# Recognition of an aromatic loop on a winged helix-turn-helix regulator

A site that mixes exposed rings with charged groups poses a double problem: a binder must cover the rings without stranding polar atoms away from water. The target here, a winged helix-turn-helix transcriptional regulator from Streptomycetaceae, presented such a site, with Phe123, Pro124 and Tyr125 in a loop flanked by acidic and basic residues. All structures and outcomes below were computed, and none was tested by experiment.

Target sequence: MPDRIGRWRRRGSDGDQGRQRDGSSEYLQRNPEKFPMADSDRFLQGIHDVRHLISGEWTWDVLVTLHGGPLHYTILLDAIQSKQNGSGWPGKKHNYLRDGTLNRTLRRLEQGDLVKHNRETEFPYRSAYELTPPAKELLTAMVPVVVWAESNADLVEHARQRRRAEKSGGD

The starting binder was a 117-residue nanobody: QVQLVESGGGLVQAGDSLRLSCAASGRTSSIHAMGWFRQAPGKERERVASILIKEGRTDYADSVKGRFTISRDNAKRTLYLQMNTLKPEDTAVYYCAASTYDGELYWGQGTQVTVSS

Modelled complex:
């Protein structure tokens, strides 16, 4: 079970003469002098891969909502719409999730194997969307990032407020 | 929240035709599939025919294919089963069923069809 995504900055490791990479382990137990330096290209590639897999304004809403189990399309749509949550960030007002947008989001997530669409082939033809095992693992892997955001709530709120002030034409 | 009422059953002779109707009421816009099922004495309920509302795709049990036709009047929210060339083995209570997008399943009370030799 992946439990962490490393956030270590590069460390100067001037004494390493071998030019060998430390190995494939991404999350060596807090060995920052070697892990960040030895794995920086791999870490950056992983960040890029994740960014591309989870692109889209509503992707996290869909993934988090489906974490509670499989849902029919209309139930999923209603669950997201009824929250009336915005992220609190400026730039895009709280858009009501539209049918077409959810459909495109689900299609993209299916293409990336993060969501599957289960359909019965006989009456009653039940149909539901469900997280794949990799998607569940991804949500679990995001927990430390969410904890970091919560632990830095003042930083996050201050950044949101400054961004709002800029969008409102400055004060 | 969906109510289904069947009609059109009765006693007929082998070779005759009957048309069953199923009137749907309530939140009928939530229905994505409908079907006809039947249960003969001492047997389990079996699918006779079904239809996906948006796609229009129909499916039939092998025992009725070519003799029965399922259809729907979208304006009236009524499901039909045209039963031609009836046989004694078609004798059963016929049930209308509906499946909704949110996964709920609704049944009518049934209508008796009896086909005598």
């Amino acid at each position: 079970m992946p439990d962490r995504i490393g956030r270590w900055r590069r460390r100067g490791s001037d004494g390493d003469q071998g030019r060998q990479r430390d190995g494939s382990s991404e999350y060596l137990q807090r060995n920052p002098e070697k892990f960040p330096m030895a794995d920086s290209d791999r870490f950056l590639q992983g960040i890029h891969d994740v960014r591309h897999l989870i692109s889209g304004e509503w992707t996290w809403d869909v993934l988090v909502t489906l974490h509670g189990g499989p849902l029919h399309y209309t139930i999923l749509l209603d669950a997201i719409q009824s929250k009336q949550n915005g992220s609190g960030w400026p730039g895009k007002k709280h858009n009501y999730l539209r049918d077409g947008t959810l459909n495109r989001t689900l299609r993209r997530l299916e293409q990336g194997d993060l969501v599957k669409h289960n359909r019965e082939t006989e009456f009653p033809y039940r149909s539901a969307y469900e997280l794949t095992p990799p998607a569940k693992e991804l949500l679990t892997a995001m927990v430390p990032v969410v904890v970091w955001a919560e632990s830095n709530a003042d930083l996050v709120e201050h950044a949101r407020q400054r961004r709002r002030a800029e969008k409102s034409g400055g004060d | 929240q969906v109510q289904l009422v069947e009609s059109g059953g009765g006693l007929v002779q082998a070779g005759d035709s009957l048309r069953l109707s199923c009137a749907a009421s309530g939140r009928t816009s939530s229905i994505h599939a409908m079907g006809w099922f039947r249960q003969a004495p001492g047997k389990e309920r079996e699918r006779v025919a079904s239809i996906l509302i948006k796609e229009g795709r129909t499916d039939y049990a092998d025992s009725v294919k070519g003799r029965f036709t399922i259809s729907r009047d979208n304006a009236k929210r009524t499901l039909y089963l045209q039963m031609n060339t009836l046989k004694p083995e078609d004798t059963a209570v016929y049930y209308c069923a509906a499946s909704t997008y949110d996964g709920e399943l609704y049944w009518g009370q049934g209508t008796q069809v009896t086909v005598s030799s």

Numbering is sequential along each chain rather than by an antibody scheme. The nanobody's three binding loops, CDR1 to CDR3, met the target loop with help from framework Phe37. Each step altered the best binder so far, called the parent.

## 1. Ser99Glu

Against the parent, Ser99Glu was predicted to leave a poorer binder. In CDR3, Ser99 had rested against target Phe123 and Pro124 and hydrogen-bonded to the Pro124 backbone. The variant had no reliable pose, so why this parent took poorly to the longer, charged side chain remained unclear.

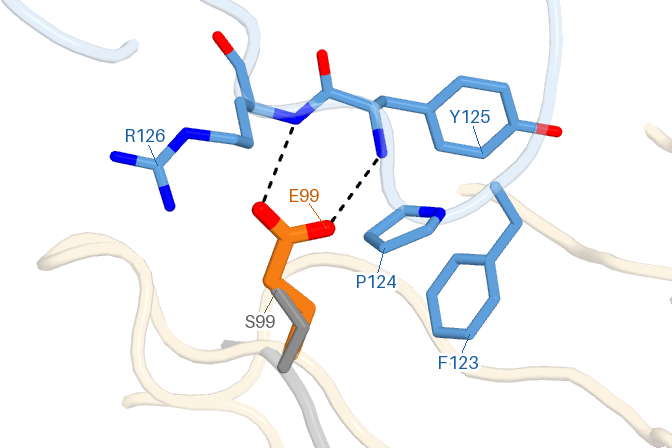
Ser99Glu beside target Phe123, Pro124, Tyr125 and Arg126, with the old side chain gray, the new orange and target residues blue. Only one of the repeated predictions is pictured each time, with dashes for its possible hydrogen bonds; the text goes by what most predictions agree on, which may be fewer bonds.

## 2. His32Val and Ser50Leu

With His32Val and Ser50Leu, predicted binding deteriorated sharply. His32 in CDR1 had hydrogen-bonded to the backbone of target Pro124 and Tyr125, while Ser50 in CDR2 touched Phe123 and hydrogen-bonded to Tyr125. Hydrocarbon side chains cannot make such bonds, which may explain why no convincing complex emerged, but neither substitution was tested alone.

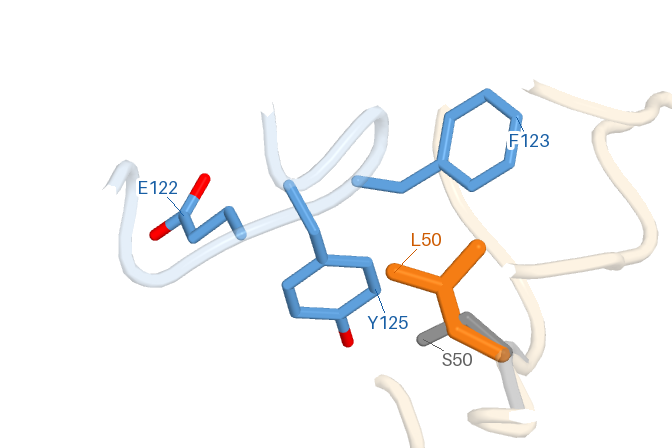
Ser50Leu laid onto the parent's pose, near target Glu122, Phe123 and Tyr125.

## 3. Ser99Ala and Asp102Glu

The binder with Ser99Ala and Asp102Glu, both in CDR3, was predicted to be comparable to the parent. Ala99 kept contact with target Phe123 and Pro124 but lost the hydrogen bond, and Glu102 only grazed Ile75, which Asp102 had lain against. Binder Tyr101 now reached Ile75 and Arg57 bonded to the target's Thr121 backbone, perhaps compensating. The parent was kept.

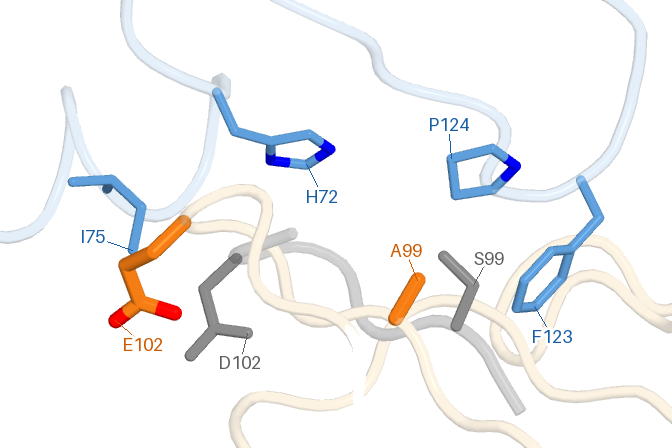
Ser99Ala and Asp102Glu with target His72, Ile75, Phe123 and Pro124.

## 4. Ser99Ala and Asp102Arg

For Ser99Ala with Asp102Arg, the predicted outcome was essentially no change in affinity. Ala99, Arg57 and Tyr101 behaved as in step 3, and Arg102 leaned on target Ile75. In this pose, position 102 seemed indifferent to the sign of its charge. Neither substitution was carried forward.

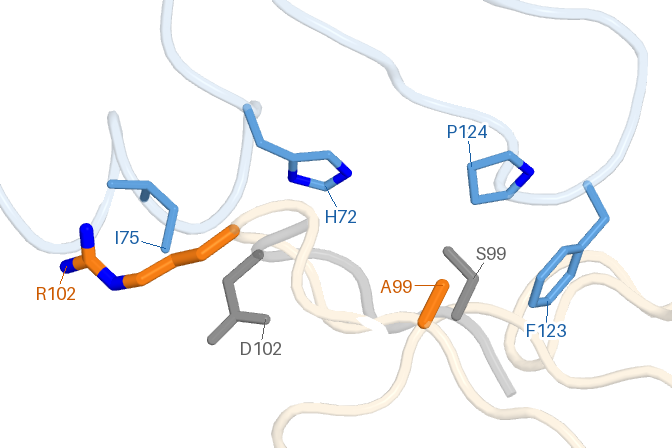
Ser99Ala and Asp102Arg with target His72, Ile75, Phe123 and Pro124.

## 5. Ala33His

Ala33His left predicted affinity greatly diminished. The methyl group of Ala33, in CDR1, had fitted against both target Phe123 and Tyr125. The variant could not be placed reliably, suggesting that there was too little room for an imidazole ring.

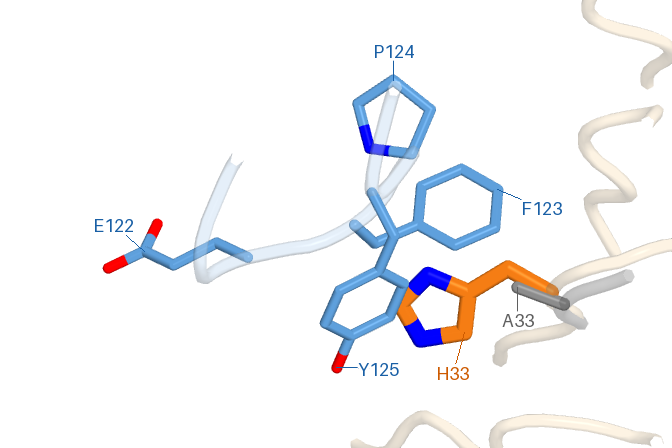
Ala33His laid onto the parent's pose, near target Glu122, Phe123, Pro124 and Tyr125.

## 6. His32Leu, Leu52Tyr and Asp59Leu

Together, His32Leu, Leu52Tyr and Asp59Leu amounted to a large downgrade in predicted binding. All three original residues had engaged target Tyr125: His32 and Asp59 (CDR2) through hydrogen bonds, Leu52 (CDR2) through nonpolar contact. Removing two polar partners while enlarging the third neighbour plausibly disrupted that arrangement, although no trustworthy pose showed which mattered.

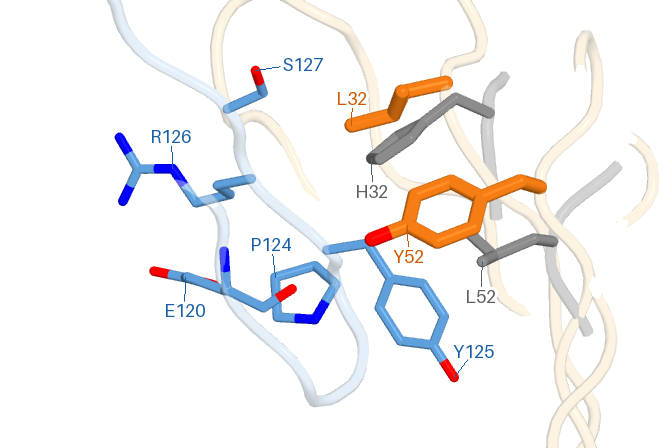
His32Leu and Leu52Tyr near target Glu120, Pro124, Tyr125, Arg126 and Ser127.

## 7. Ser99Asp

Ser99Asp was predicted to make a much poorer binder than the parent, and it yielded no dependable complex. Aspartate holds its charge close to the main chain. Where serine had met target Phe123 and Pro124, that charge may have been shielded from water without reaching a partner.

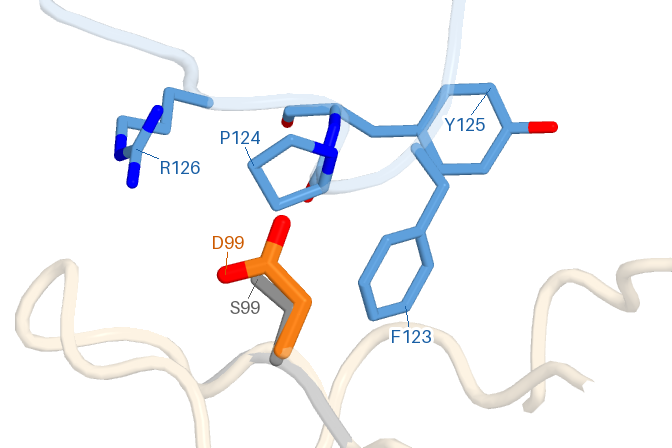
Ser99Asp laid onto the parent's pose, near target Phe123, Pro124, Tyr125 and Arg126.

## 8. Ala33Met and Gly103Tyr

Modelled binding deteriorated markedly with Ala33Met and Gly103Tyr, and the pose became uncertain. Gly103 in CDR3 had only brushed target His72 and Arg126. Crowding of target Phe123 and Tyr125 by methionine would agree with step 5, though the added tyrosine could also have contributed.

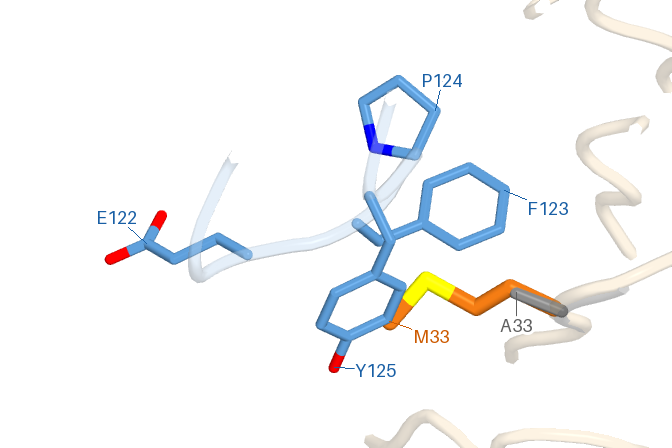
Ala33Met laid onto the parent's pose, near target Glu122, Phe123, Pro124 and Tyr125.

## 9. Asp102Arg and Gly103Asp

The binder carrying Asp102Arg and Gly103Asp was predicted to be stronger and became the new parent. Position 102 left target Ile75, and its arginine lay along Tyr73 and Thr74 and formed a salt bridge with target Asp99. Asp103 settled against target Arg126.

Elsewhere, binder Glu55 paired with target Arg119, Arg57 bonded to the Thr121 backbone and Tyr101 met Tyr73, while His32 lost its packing against Tyr125. Since Arg102 had brought no gain alongside Ala99, the benefit probably depended on Asp103 or on the two substitutions together.

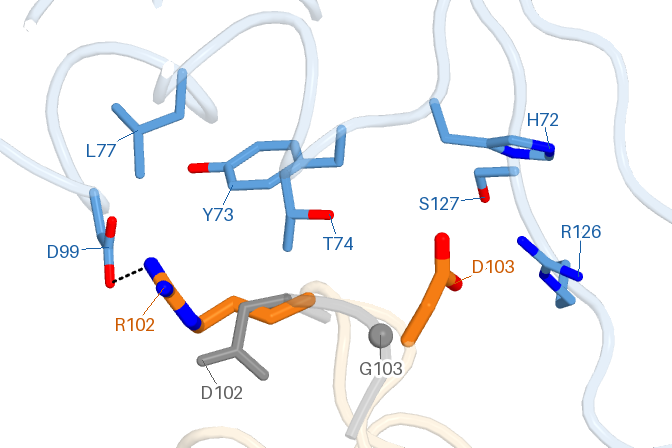
Asp102Arg and Gly103Asp, with the old binder laid onto the new pose, near target Tyr73, Thr74, Asp99 and Arg126.

## 10. Leu105Ile

The prediction for Leu105Ile was little change in affinity. Leu105 in CDR3 had covered target Phe123, and its isomer touched both Phe123 and Pro124. Either aliphatic shape apparently served, and leucine stayed.

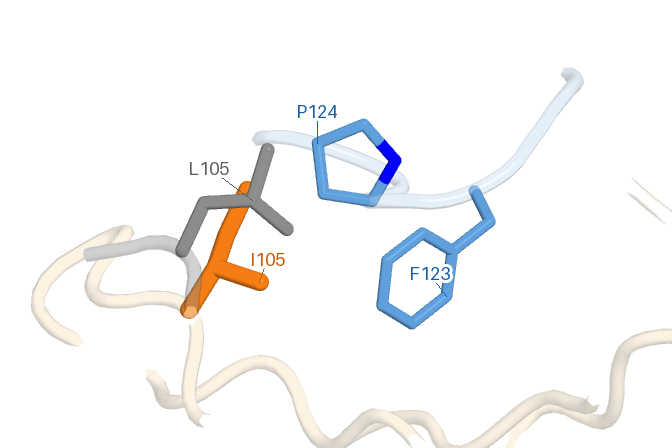
Leu105Ile beside target Phe123 and Pro124.

## 11. Gly35Asp, Tyr101Ile and Asp103Trp

With Gly35Asp, Tyr101Ile and Asp103Trp, computed affinity was greatly diminished. Gly35 in CDR1 had lain at the edge of target Phe123, Tyr101 against target Tyr73 and Asp99, and Asp103 against Arg126. The variant had no credible pose. A charge beside the phenyl ring, the loss of tyrosine, or a bulky indole replacing the acid could each have been responsible.

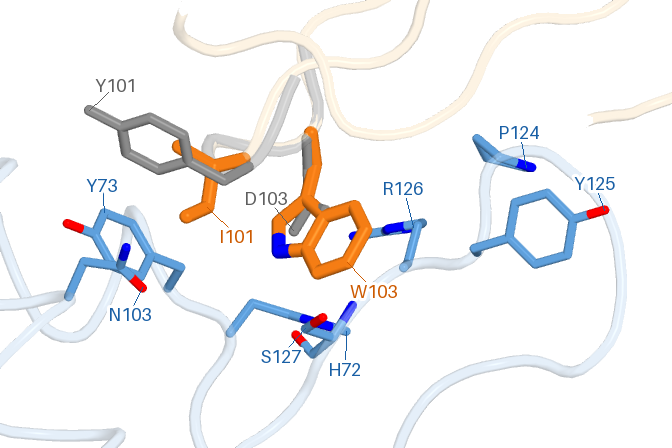
Asp103Trp and Tyr101Ile laid onto the parent's pose, near target His72, Tyr73, Asn103 and Arg126.

## 12. His32Asp, Lys54Arg and Arg57Lys

His32Asp, Lys54Arg and Arg57Lys were a predicted upgrade to binding, and all three were carried forward. Position 32 traded its hydrogen bond to the target's Pro124 backbone for a salt bridge with Arg119. In CDR2, Lys54 had sat near the like charge of target Arg107; Arg54 was close to both Arg107 and Arg119 but also paired with Glu110.

Lys57 made no lasting contact, giving up the bond to target Thr121. Binder Asp59 lost its bond to Tyr125, and Arg102 its close packing against target Asp99. The new ion pairs may have outweighed these losses, though no single substitution could be credited.

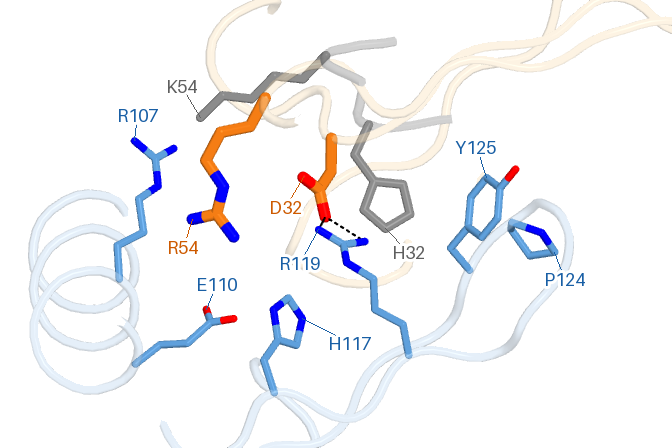
His32Asp and Lys54Arg near target Arg107, Glu110, His117, Arg119, Pro124 and Tyr125.

## 13. Ser99Glu

Against this parent, Ser99Glu was predicted to give a better binder, and it was adopted. Glu99 lay along target Phe123, Pro124 and Tyr125, replacing serine's bond to the Pro124 backbone with bonds to the backbone of Tyr125 and Arg126. Framework Arg47 gained a salt bridge with target Glu122, although binder Asp59 now neared that same acid and Asp32 lost its pairing with Arg119.

A carboxylate can accept hydrogen bonds from backbone amides if it reaches them. The contrast with step 1 suggested that the intervening substitutions, perhaps the removal of His32 from the same stretch of target backbone, had made this possible.

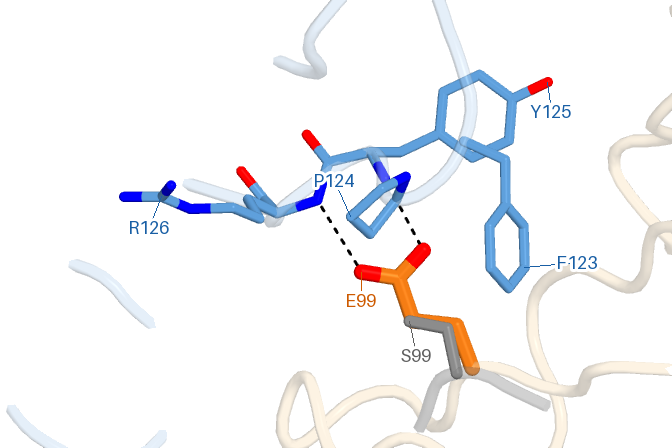
Ser99Glu beside target Phe123, Pro124, Tyr125 and Arg126.

## 14. Ile51Pro

Predicted binding deteriorated steeply with Ile51Pro. Ile51 in CDR2 had scarcely met target Tyr125. Pro51 made a backbone hydrogen bond to it, but the pose shifted: binder Ser50 lost its bond to Tyr125, and Leu52 ceded its contacts with Arg119 and Tyr125 to Ile53. Asp103 gained a bond to target Ser127. Proline's constrained backbone probably displaced neighbours that mattered more than these gains.

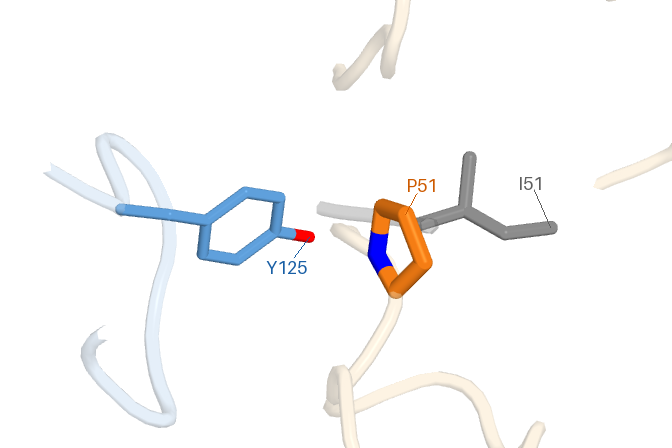
Ile51Pro beside target Tyr125.

## 15. Arg54Lys, Lys57Arg and Arg102Tyr

The binder with Arg54Lys, Lys57Arg and Arg102Tyr was predicted to be far weaker than the parent. Lys54 lost arginine's packing against target Arg107 but stayed near its charge. Tyr102 kept contact with target Tyr73 and Thr74, yet offered target Asp99 a hydrogen bond in place of a salt bridge, and binder Tyr101 lost its hold on that acid.

The return of three binder–target pairs, Arg57–Thr121, Asp32–Arg119 and Asp59–Tyr125, did not compensate. Weaker recognition of target Asp99 was a plausible cause, but the two reversions confounded the comparison.

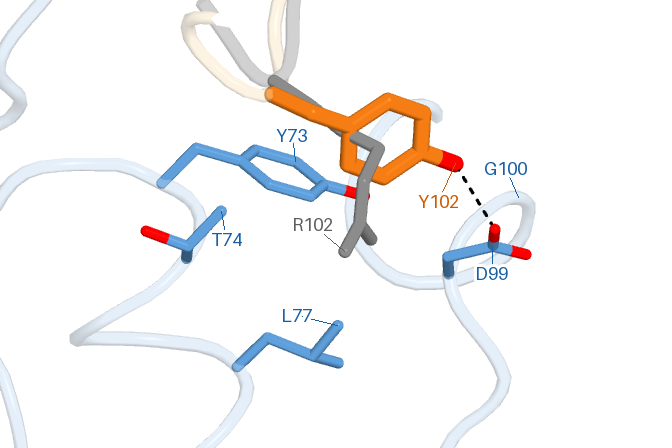
Arg102Tyr near target Tyr73, Thr74, Leu77, Asp99 and Gly100.

## 16. Ala97Val

Ala97Val left predicted affinity about where it was. At the base of CDR3, both residues touched target Phe123, so the extra bulk seemed tolerated but unproductive. Alanine was retained.

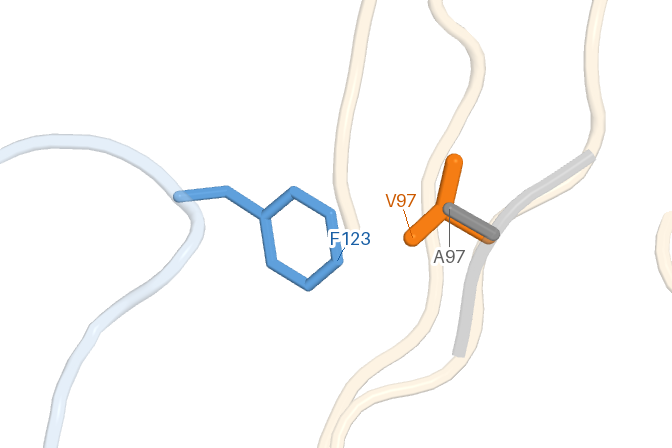
Ala97Val beside target Phe123.

## What the target asked of a binder

The best design came from step 13 and carried His32Asp, Lys54Arg, Arg57Lys, Ser99Glu, Asp102Arg and Gly103Asp. It was predicted to bind far better than the start, with moderate confidence in its modelled interface.

Final sequence: QVQLVESGGGLVQAGDSLRLSCAASGRTSSIDAMGWFRQAPGKERERVASILIREGKTDYADSVKGRFTISRDNAKRTLYLQMNTLKPEDTAVYYCAAETYRDELYWGQGTQVTVSS

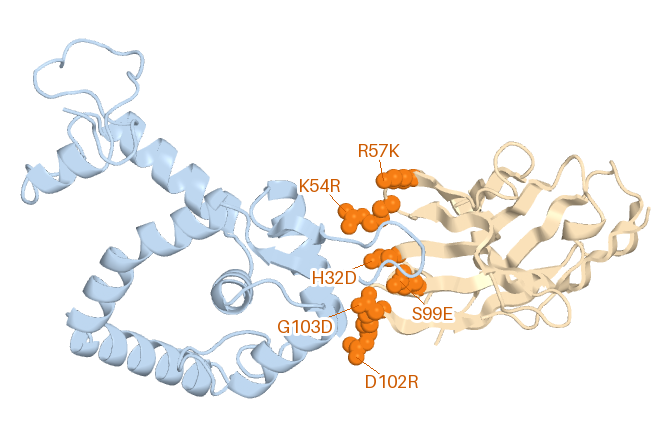
The final complex, with the target pale blue, the binder pale orange and side chains differing from the start as orange spheres.

The predictions favored a close enclosure for target Phe123 and Tyr125: a small residue at binder position 33, Ser50 as a hydrogen-bonding partner, and nonpolar contacts from Phe37, Leu52, a compact residue at 97 and an aliphatic one at 105. Glutamate at 99 suited the target loop's backbone, but only once other substitutions were in place.

Around this core, they favored mostly complementary polar groups: binder Arg102 and Tyr101 at target Asp99 and Tyr73, Asp103 at Arg126 and Ser127, Glu55 at Arg119, and Arg47 at Glu122. Asp32 and Arg54 arrived together in a favorable step, although their new salt bridges did not persist.

The predictions argued against bulk at 33, proline at 51 and, in the starting background, an acid at 99. Less certainly, because they were tested only in combination, they disfavored hydrocarbon replacements for the polar partners of Tyr125, large aromatics at 103, and loss of the positive charge facing target Asp99.